The target was a polymerase beta nucleotidyltransferase domain-containing protein from Sulfobacillus.

Target sequence: MPMVTEELINGYVRKIVETVDPDAVILFGSHARNQASSESDIDLLVLYSGRRLREVQRKAYVALAGRTYAVDLIVRDPADLRERLKWPDPFVENILREGKVLYAKPHSPGMTLFRHS

Starting minibinder sequence: MKKVSLKEFLEKAELSKTARMFLESILLRNPDAEVFAEIETVEFNGEEVEHITIYVPLDPGSYDPDDPKKPFISISNKKKRIKKIKELFEELQ

Computed backbone of the complex, before any changes:
């Protein structure tokens, strides 16, 4: 099985962006850590400030139908995510630490969560 | 609506590492959490593909599937994962 490339992942991100117009898309997990195998899921966090996040997630998932590699897709409202960070959350903290921003709108409200020095 | 305790779900379901870590982080803060799944069929190129979304309502009385501010995750639809999830929720009817 061919290795997952950055170009392939960016292609998935473009399809998501065209379909749901999110605030941002962040790669996390083993692919972001450069520790992925050919069997690793591609883990994507989609930040979306609107309503109907379940439908946004469905549309984004369907936009990737026919993909060769498994994708885990999480859609979150950045305001809700910011509220949850008032308490320790190891899952979210790992994403903030290791995540790679692959797409973001200019002046996106969710991107303050991913600024690092 | 079919619900399973999050603890039992984590013990029995076949999950990706990411989905497991997500759900474990919620269990730490809410040991009595419950989960439920929505399984829907969507069409791709004339074939049906199943989409599974796992929800963990932190306030069960306020769940709204059209505006879920509660944690949820779509998991990859590998056959083994889907089969285990269906069996688990069917057992709790």
């Amino acid at each position: 099985m061919p290795m997952v490339t950055e170009e392939l992942i960016n292609g998935y991100v473009r399809k998501i962006v065209e379909t749901v117009d999110p605030d941002a898309v962040i790669l996390f997990g083993s692919h972001a850590r450069n520790q992925a195998s050919s069997e690793s899921d591609i883990d994507l966090l989609v930040l979306y400030s609107g309503r109907r996040l379940r439908e946004v997630q469905r549309k984004a998932y369907v936009a990737l139908a026919g993909r060769t590699y498994a994708v885990d897709l999480i859609v979150r409202d950045p305001a809700d995510l910011r509220e949850r960070l008032k308490w320790p959350d190891p899952f979210v903290e790992n994403i903030l630490r290791e995540g790679k921003v692959l797409y973001a709108k200019p002046h996106s409200p969710g991107m303050t969560l991913f600024r690092h020095s | 609506m079919k619900k399973v305790s999050l603890k039992e779900f984590l013990e029995k379901a076949e999950l990706s590492k990411t989905a497991r870590m997500f759900l474990e982080s919620i269990l730490l803060r809410n040991p009595d959490a419950e989960v439920f799944a929505e399984i829907e069929t969507v069409e791709f190129n004339g074939e049906e593909v199943e989409h599974i979304t796992i929800y963990v309502p932190l306030d069960p009385g306020s769940y709204d599937p059209d505006d879920p501010k509660k944690p949820f995750i779509s998991i990859s639809n590998k056959k083994k994962r889907i089969k285990k999830i269906k069996e688990l929720f069917e057992e709790l009817q």

All structures and binding outcomes described here were predicted by computer, and none was measured.

## Step 1: Lys17, Ser25 and Asp67

Phenylalanine in place of both Lys17 and Ser25, with asparagine in place of Asp67, gave a predicted loss. On the binder's second helix, Phe17 removed a positive charge near the target's Arg33, and Phe25 packed against the target's Pro90 and Phe91, which serine had only grazed. Loop position 67 made no lasting contact in either form. These seemingly helpful changes did not explain the loss, and the starting design remained the parent.

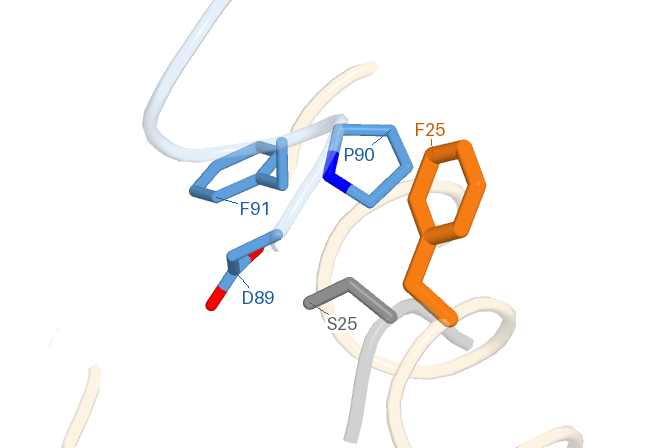
Phenylalanine in place of Ser25 near the target's Asp89, Pro90 and Phe91, with the old side chain gray, the new one orange and target residues blue. The close-ups each come from a single predicted structure, whose polar contacts are dashed; only those that persist from model to model count as bonds in the text.

## Step 2: Phe72

Glutamine in place of Phe72 left predicted binding about the same. On the binder's third strand, the ring had rested on the target's Leu53, whereas the polar glutamine lay against the target's Gln57. One contact may have offset the other. The parent kept phenylalanine.

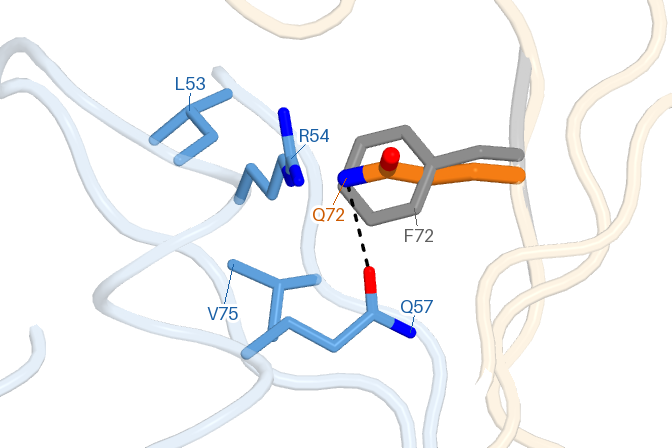
Glutamine in place of Phe72, with the target's Leu53, Arg54, Gln57 and Val75.

## Step 3: Lys69

With alanine in place of Lys69, there was no predicted gain or loss. This binder loop lysine had only brushed the target's Asp80, and alanine made no steady contact, so there was probably little to lose. The substitution was dropped.

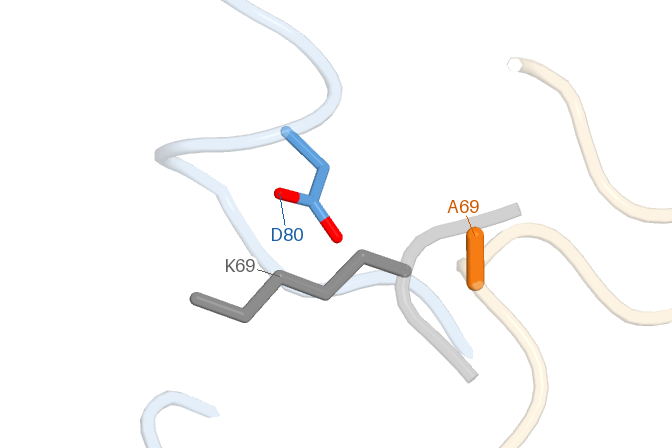
Alanine in place of Lys69, with the target's Asp80.

## Step 4: Glu40

Glutamine in place of Glu40 was neutral for predicted binding. The glutamate, on the binder's first strand, had packed against the target's Arg58 and formed a salt bridge with it. Glutamine, similar in shape but uncharged, preserved only the packing, suggesting that the charge pair added little. The parent was unchanged.

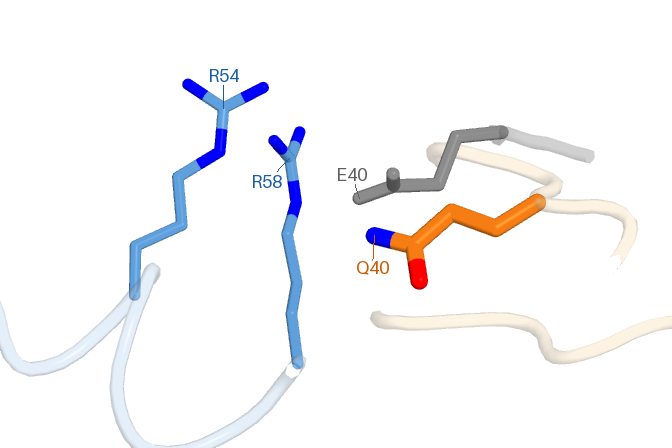
Glutamine in place of Glu40, with the target's Arg54 and Arg58.

## Step 5: His51

Tyrosine in place of His51 made no appreciable difference to the prediction. From the binder's second strand, histidine had lain against Arg58 and Tyr61 on a target helix. The larger ring lay against Tyr61 and Val62 of that helix, apparently an even trade, and was not adopted.

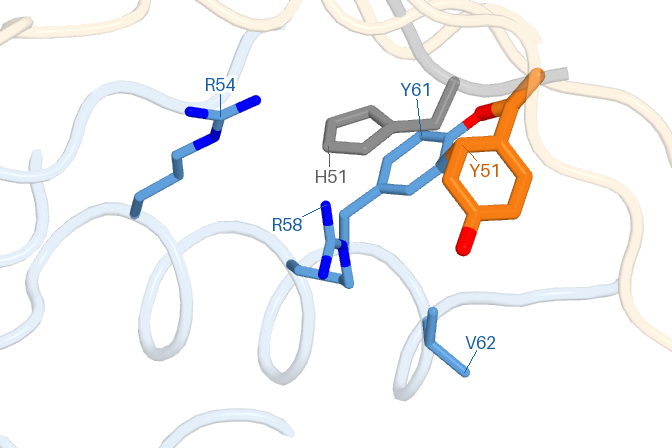
Tyrosine in place of His51, with the target's Arg54, Arg58, Tyr61 and Val62.

## Step 6: Pro68

Predicted binding held level with arginine in place of Pro68. The binder's loop proline had scarcely reached the target's Leu53, while arginine formed a salt bridge with the target's Asp77. Exposed charge pairs compete with water, which may be why this one brought no benefit. Proline stayed in the parent.

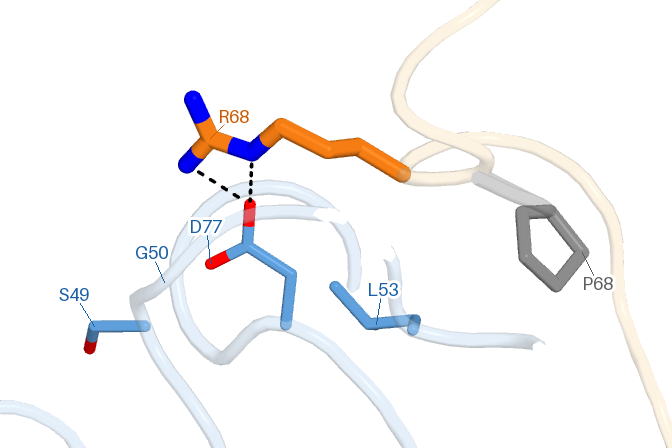
Arginine in place of Pro68, with the old binder laid onto the new pose beside the target's Ser49, Gly50, Leu53 and Asp77.

## Step 7: Ile26, Glu40 and His51

Arginine in place of both Ile26 and His51, with aspartate in place of Glu40, brought a predicted loss. The complex could not be modelled with confidence, so the new contacts were unknown. The binder's Ile26 had made no steady target contact, while its Glu40 and His51 had both touched the target's Arg58. Repulsion between Arg58 and the binder's new Arg51 was one possible cause, but no substitution could be singled out. All were discarded.

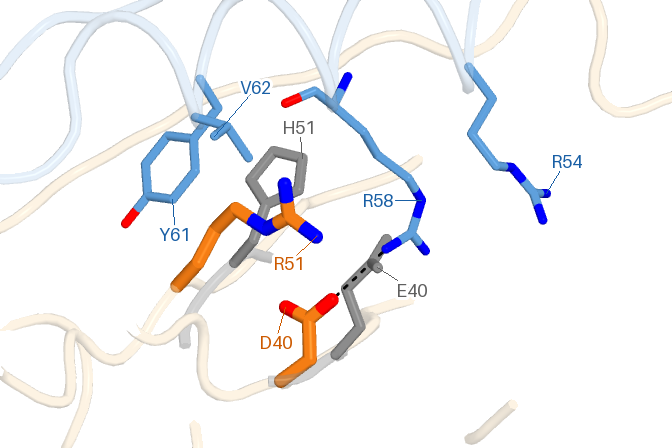
Arginine in place of His51 and aspartate in place of Glu40, with the target's Arg54, Arg58, Tyr61 and Val62.

## Step 8: Met21

Histidine in place of Met21 produced neither a predicted gain nor a loss. Methionine, on the binder's second helix, had lightly touched the target's Phe91 and Asn94. Histidine packed on Phe91, but this ring contact seemed to add little, and the parent retained methionine.

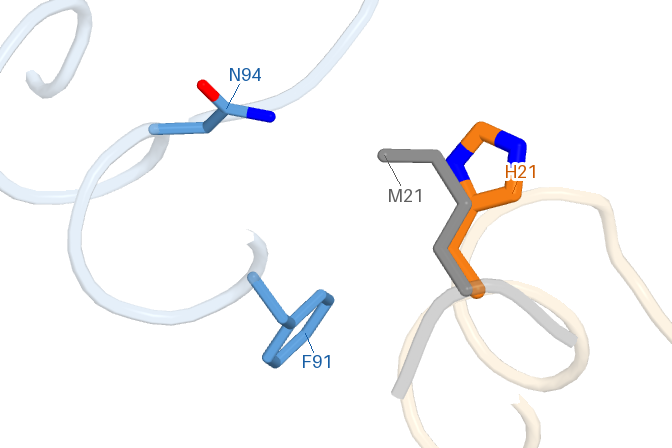
Histidine in place of Met21, with the target's Phe91 and Asn94.

## Step 9: Ser74

With leucine in place of Ser74, the prediction was essentially unchanged. Serine, on the binder's third strand, had packed on and hydrogen-bonded to the target's Gln57, and its backbone had paired with the target's Leu73. Leucine gave up these contacts and packed on the target's Ile74. Hydrophobic contact may have compensated for the lost bonds. The substitution was set aside.

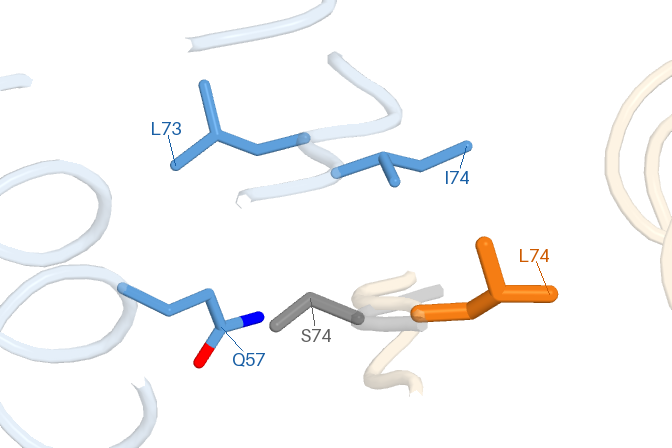
Leucine in place of Ser74, with the target's Gln57, Leu73 and Ile74.

## Step 10: Lys78

Arginine in place of Lys78 had little effect on predicted binding. The binder's loop lysine had formed a salt bridge with the target's Asp41, whereas arginine, despite its like charge, found no steady partner. The binder's Ser16 picked up a hydrogen bond to Asp41, perhaps making up the difference. Lysine was kept.

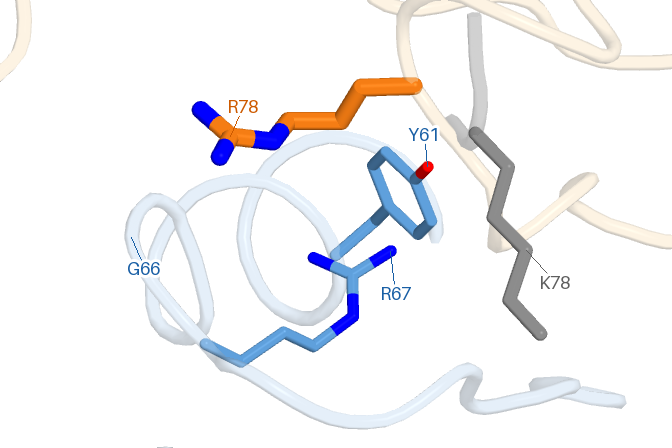
Arginine in place of Lys78, with the old binder laid onto the new pose beside the target's Tyr61, Gly66 and Arg67.

## Step 11: Arg29, His51 and Thr53

Leucine in place of Arg29, methionine in place of His51 and glutamate in place of Thr53 together left the prediction level. On the binder's second helix, Leu29 removed a positive charge near the target's Arg84. On its second strand, Met51 packed on the target's Tyr61 and Val62. Nearby, where threonine had just grazed the target's Gln57, Glu53 formed a salt bridge with the target's Arg54 and lay against Arg58. The contacts did not show why better matched charges failed to help, and the parent stood.

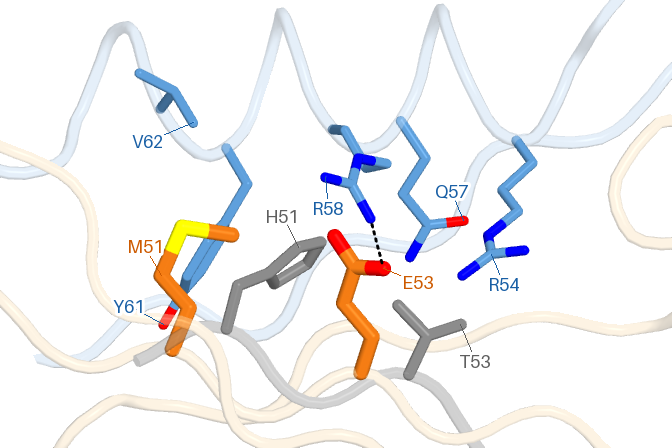
Methionine in place of His51 and glutamate in place of Thr53, with the target's Arg54, Gln57, Arg58, Tyr61 and Val62.

## Step 12: Glu38, Phe44 and His51

No predicted gain or loss came from phenylalanine in place of Glu38, glutamine in place of Phe44 and tyrosine in place of His51. On the binder's first strand, Phe38 exchanged a salt bridge with the target's Arg54 for packing, and Gln44 covered the target's Ala65 and Gly66 as phenylalanine had. The binder's Tyr51 touched the target's Tyr61, while its Tyr55 lost hold of Arg54. This face appeared to tolerate varied chemistry. None of the substitutions was retained.

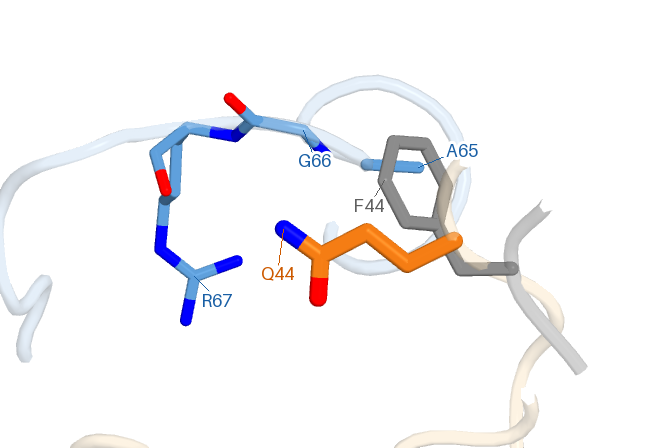
Glutamine in place of Phe44, with the target's Ala65, Gly66 and Arg67.

## Step 13: Phe72

Tyrosine in place of Phe72 was predicted to bind about as well as the parent. The binder's ring still lay on the target's Leu53 and also reached Arg54, but the added hydroxyl made no hydrogen bond to the target. Tyrosine was not taken forward.

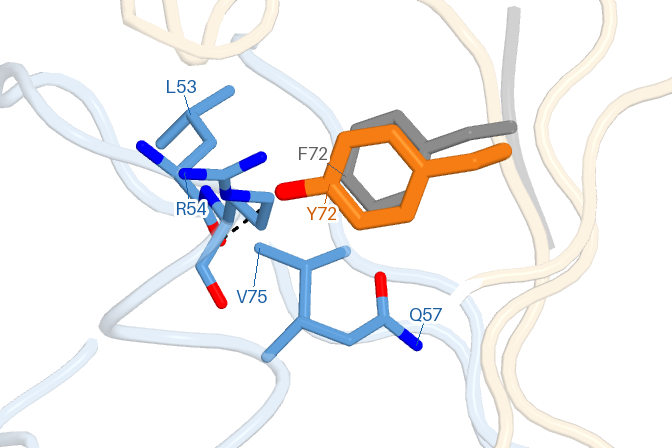
Tyrosine in place of Phe72, with the target's Leu53, Arg54, Gln57 and Val75.

## Step 14: Thr18, Phe22 and Phe72

Serine in place of Thr18, tyrosine in place of Phe22 and methionine in place of Phe72 yielded a predicted gain. On the binder's second helix, Ser18 kept threonine's hydrogen bond to the target's Asp43 and its packing on Phe28, but no longer touched Phe91. The binder's Tyr22 still packed on that phenylalanine, and added packing on the target's Ile74 and a hydrogen bond to Arg76. The binder's flexible Met72 spread beyond the target's Leu53 to Arg54 and Gln57.

Elsewhere, the binder's Ser76 gained a backbone hydrogen bond with the target's Val71, and its Arg29 formed a salt bridge with the target's Asp89. Any of these changes could have contributed, so the credit belonged to the set, which was carried into a new parent.

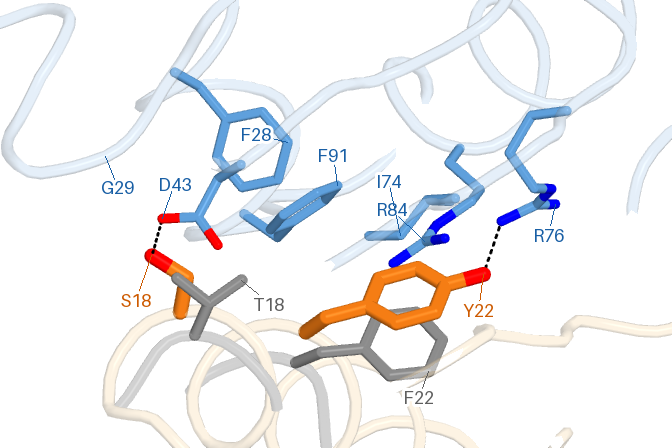
Serine in place of Thr18 and tyrosine in place of Phe22, with target residues including Phe28, Asp43, Ile74, Arg76 and Phe91.

## Step 15: Ser76

Glycine in place of Ser76 led to a large predicted gain. In the loop after the binder's third strand, serine had hydrogen-bonded to the target's Asp41 and packed on Ala70. Glycine lost both contacts but preserved the backbone hydrogen bonds to the target's Val71 and Asp72. The contacts alone did not account for the gain. Glycine can adopt backbone angles that strain other residues, so it may have let the loop settle more easily against the target's strand. This design became the parent.

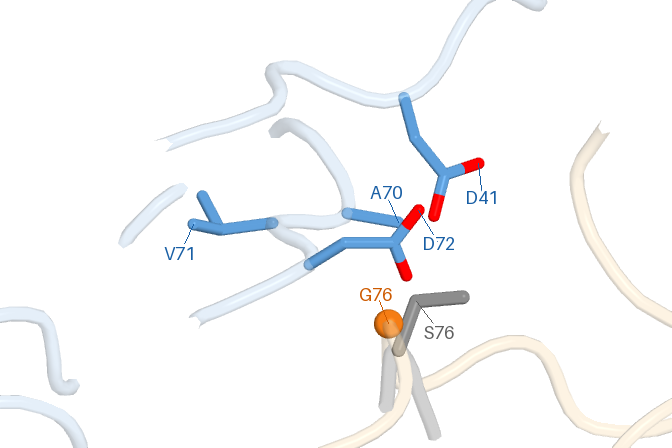
Glycine in place of Ser76, with the target's Asp41, Ala70, Val71 and Asp72.

## Step 16: Lys78

Glutamine in place of Lys78 caused a predicted loss. In this parent, the binder's lysine had formed a salt bridge with the target's Asp41, hydrogen-bonded to the backbone of Glu39 and packed on Ala70. Glutamine kept only the packing. Because arginine had earlier lost the salt bridge without penalty, that bond alone was an incomplete explanation. Positive charge near this acidic loop may have mattered, or lysine may have become more important in the newer parent. It stayed.

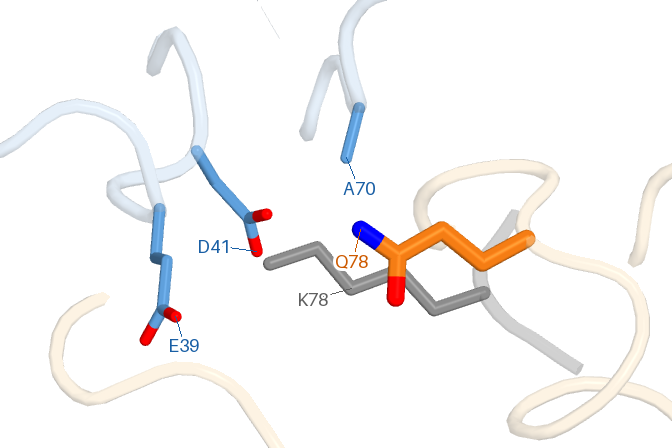
Glutamine in place of Lys78, with the target's Glu39, Asp41 and Ala70.

## Step 17: Glu40

Aspartate in place of Glu40 left predicted binding where it was. The shorter binder side chain maintained the salt bridge to the target's Arg58 but lost the packing. As glutamine had tolerated the opposite trade, neither contact seemed essential by itself. The parent kept glutamate.

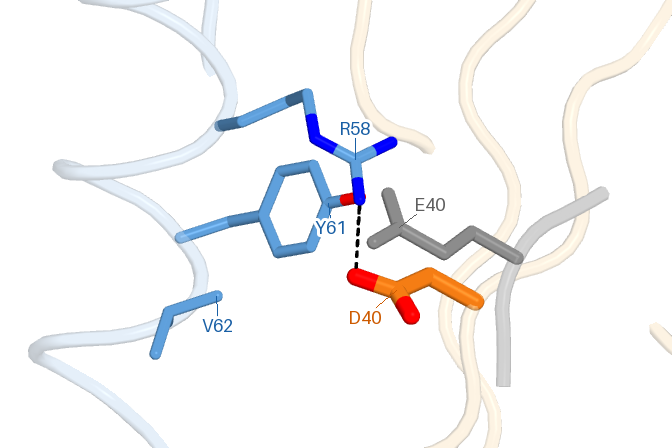
Aspartate in place of Glu40, with the target's Arg58, Tyr61 and Val62.

## Step 18: Pro68

With aspartate in place of Pro68 came a predicted gain. Where the binder's proline had just skimmed the target's Leu53, aspartate packed against Arg51, Arg52 and Leu53 and hydrogen-bonded to the backbone of the latter two. The binder's Asp66 also gained a salt bridge with the target's Arg54. A short acidic side chain probably suited this arginine-rich spot, where a loop enters a helix and backbone amides can donate hydrogen bonds. Arginine could not have accepted such bonds through its side chain. The substitution was kept.

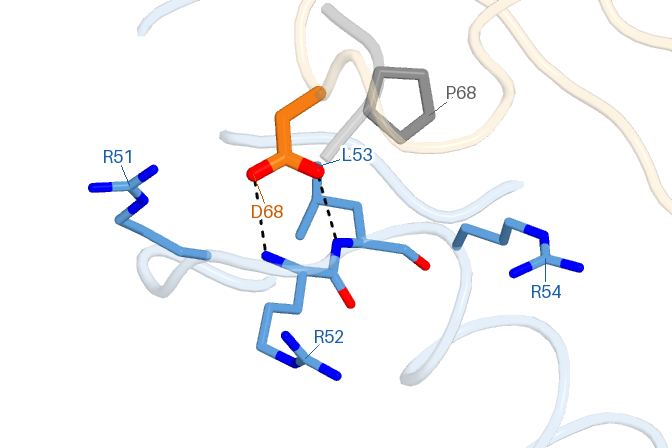
Aspartate in place of Pro68, with the target's Arg51, Arg52, Leu53 and Arg54.

## The resulting design

The best design carried Ser18, Tyr22, Asp68, Met72 and Gly76. Its modelled interface was confident, and it showed a large predicted gain over the start.

Final sequence: MKKVSLKEFLEKAELSKSARMYLESILLRNPDAEVFAEIETVEFNGEEVEHITIYVPLDPGSYDPDDDKKPMISIGNKKKRIKKIKELFEELQ

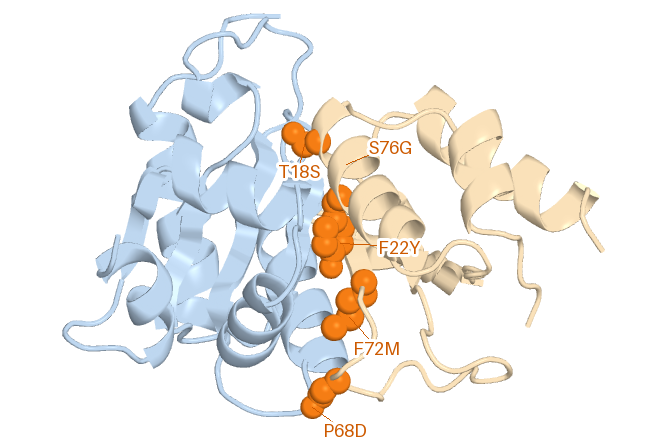
The final complex, with the target pale blue, the binder pale orange and side chains that differ from the start as orange spheres.

The predictions favored a binder whose backbone paired with the target's Val71 to Leu73, with glycine at binder position 76. They also favored aspartate at binder position 68, against the backbone of the target's Arg52 and Leu53, and lysine at binder position 78, beside the target's Glu39 and Asp41. Favored as a set were a small hydroxyl side chain at binder position 18 for the target's Asp43, tyrosine at 22 for its Ile74, Arg76 and Phe91, and methionine at 72 for its Leu53, Arg54 and Gln57.

Binder positions 38, 40, 44 and 51 accepted several side chains without improving, and extra salt bridges or ring contacts did not guarantee a predicted gain. The changes to avoid were neutral glutamine at binder position 78 and, as combinations, Phe17 with Phe25 and Asn67, or Arg26 with Asp40 and Arg51.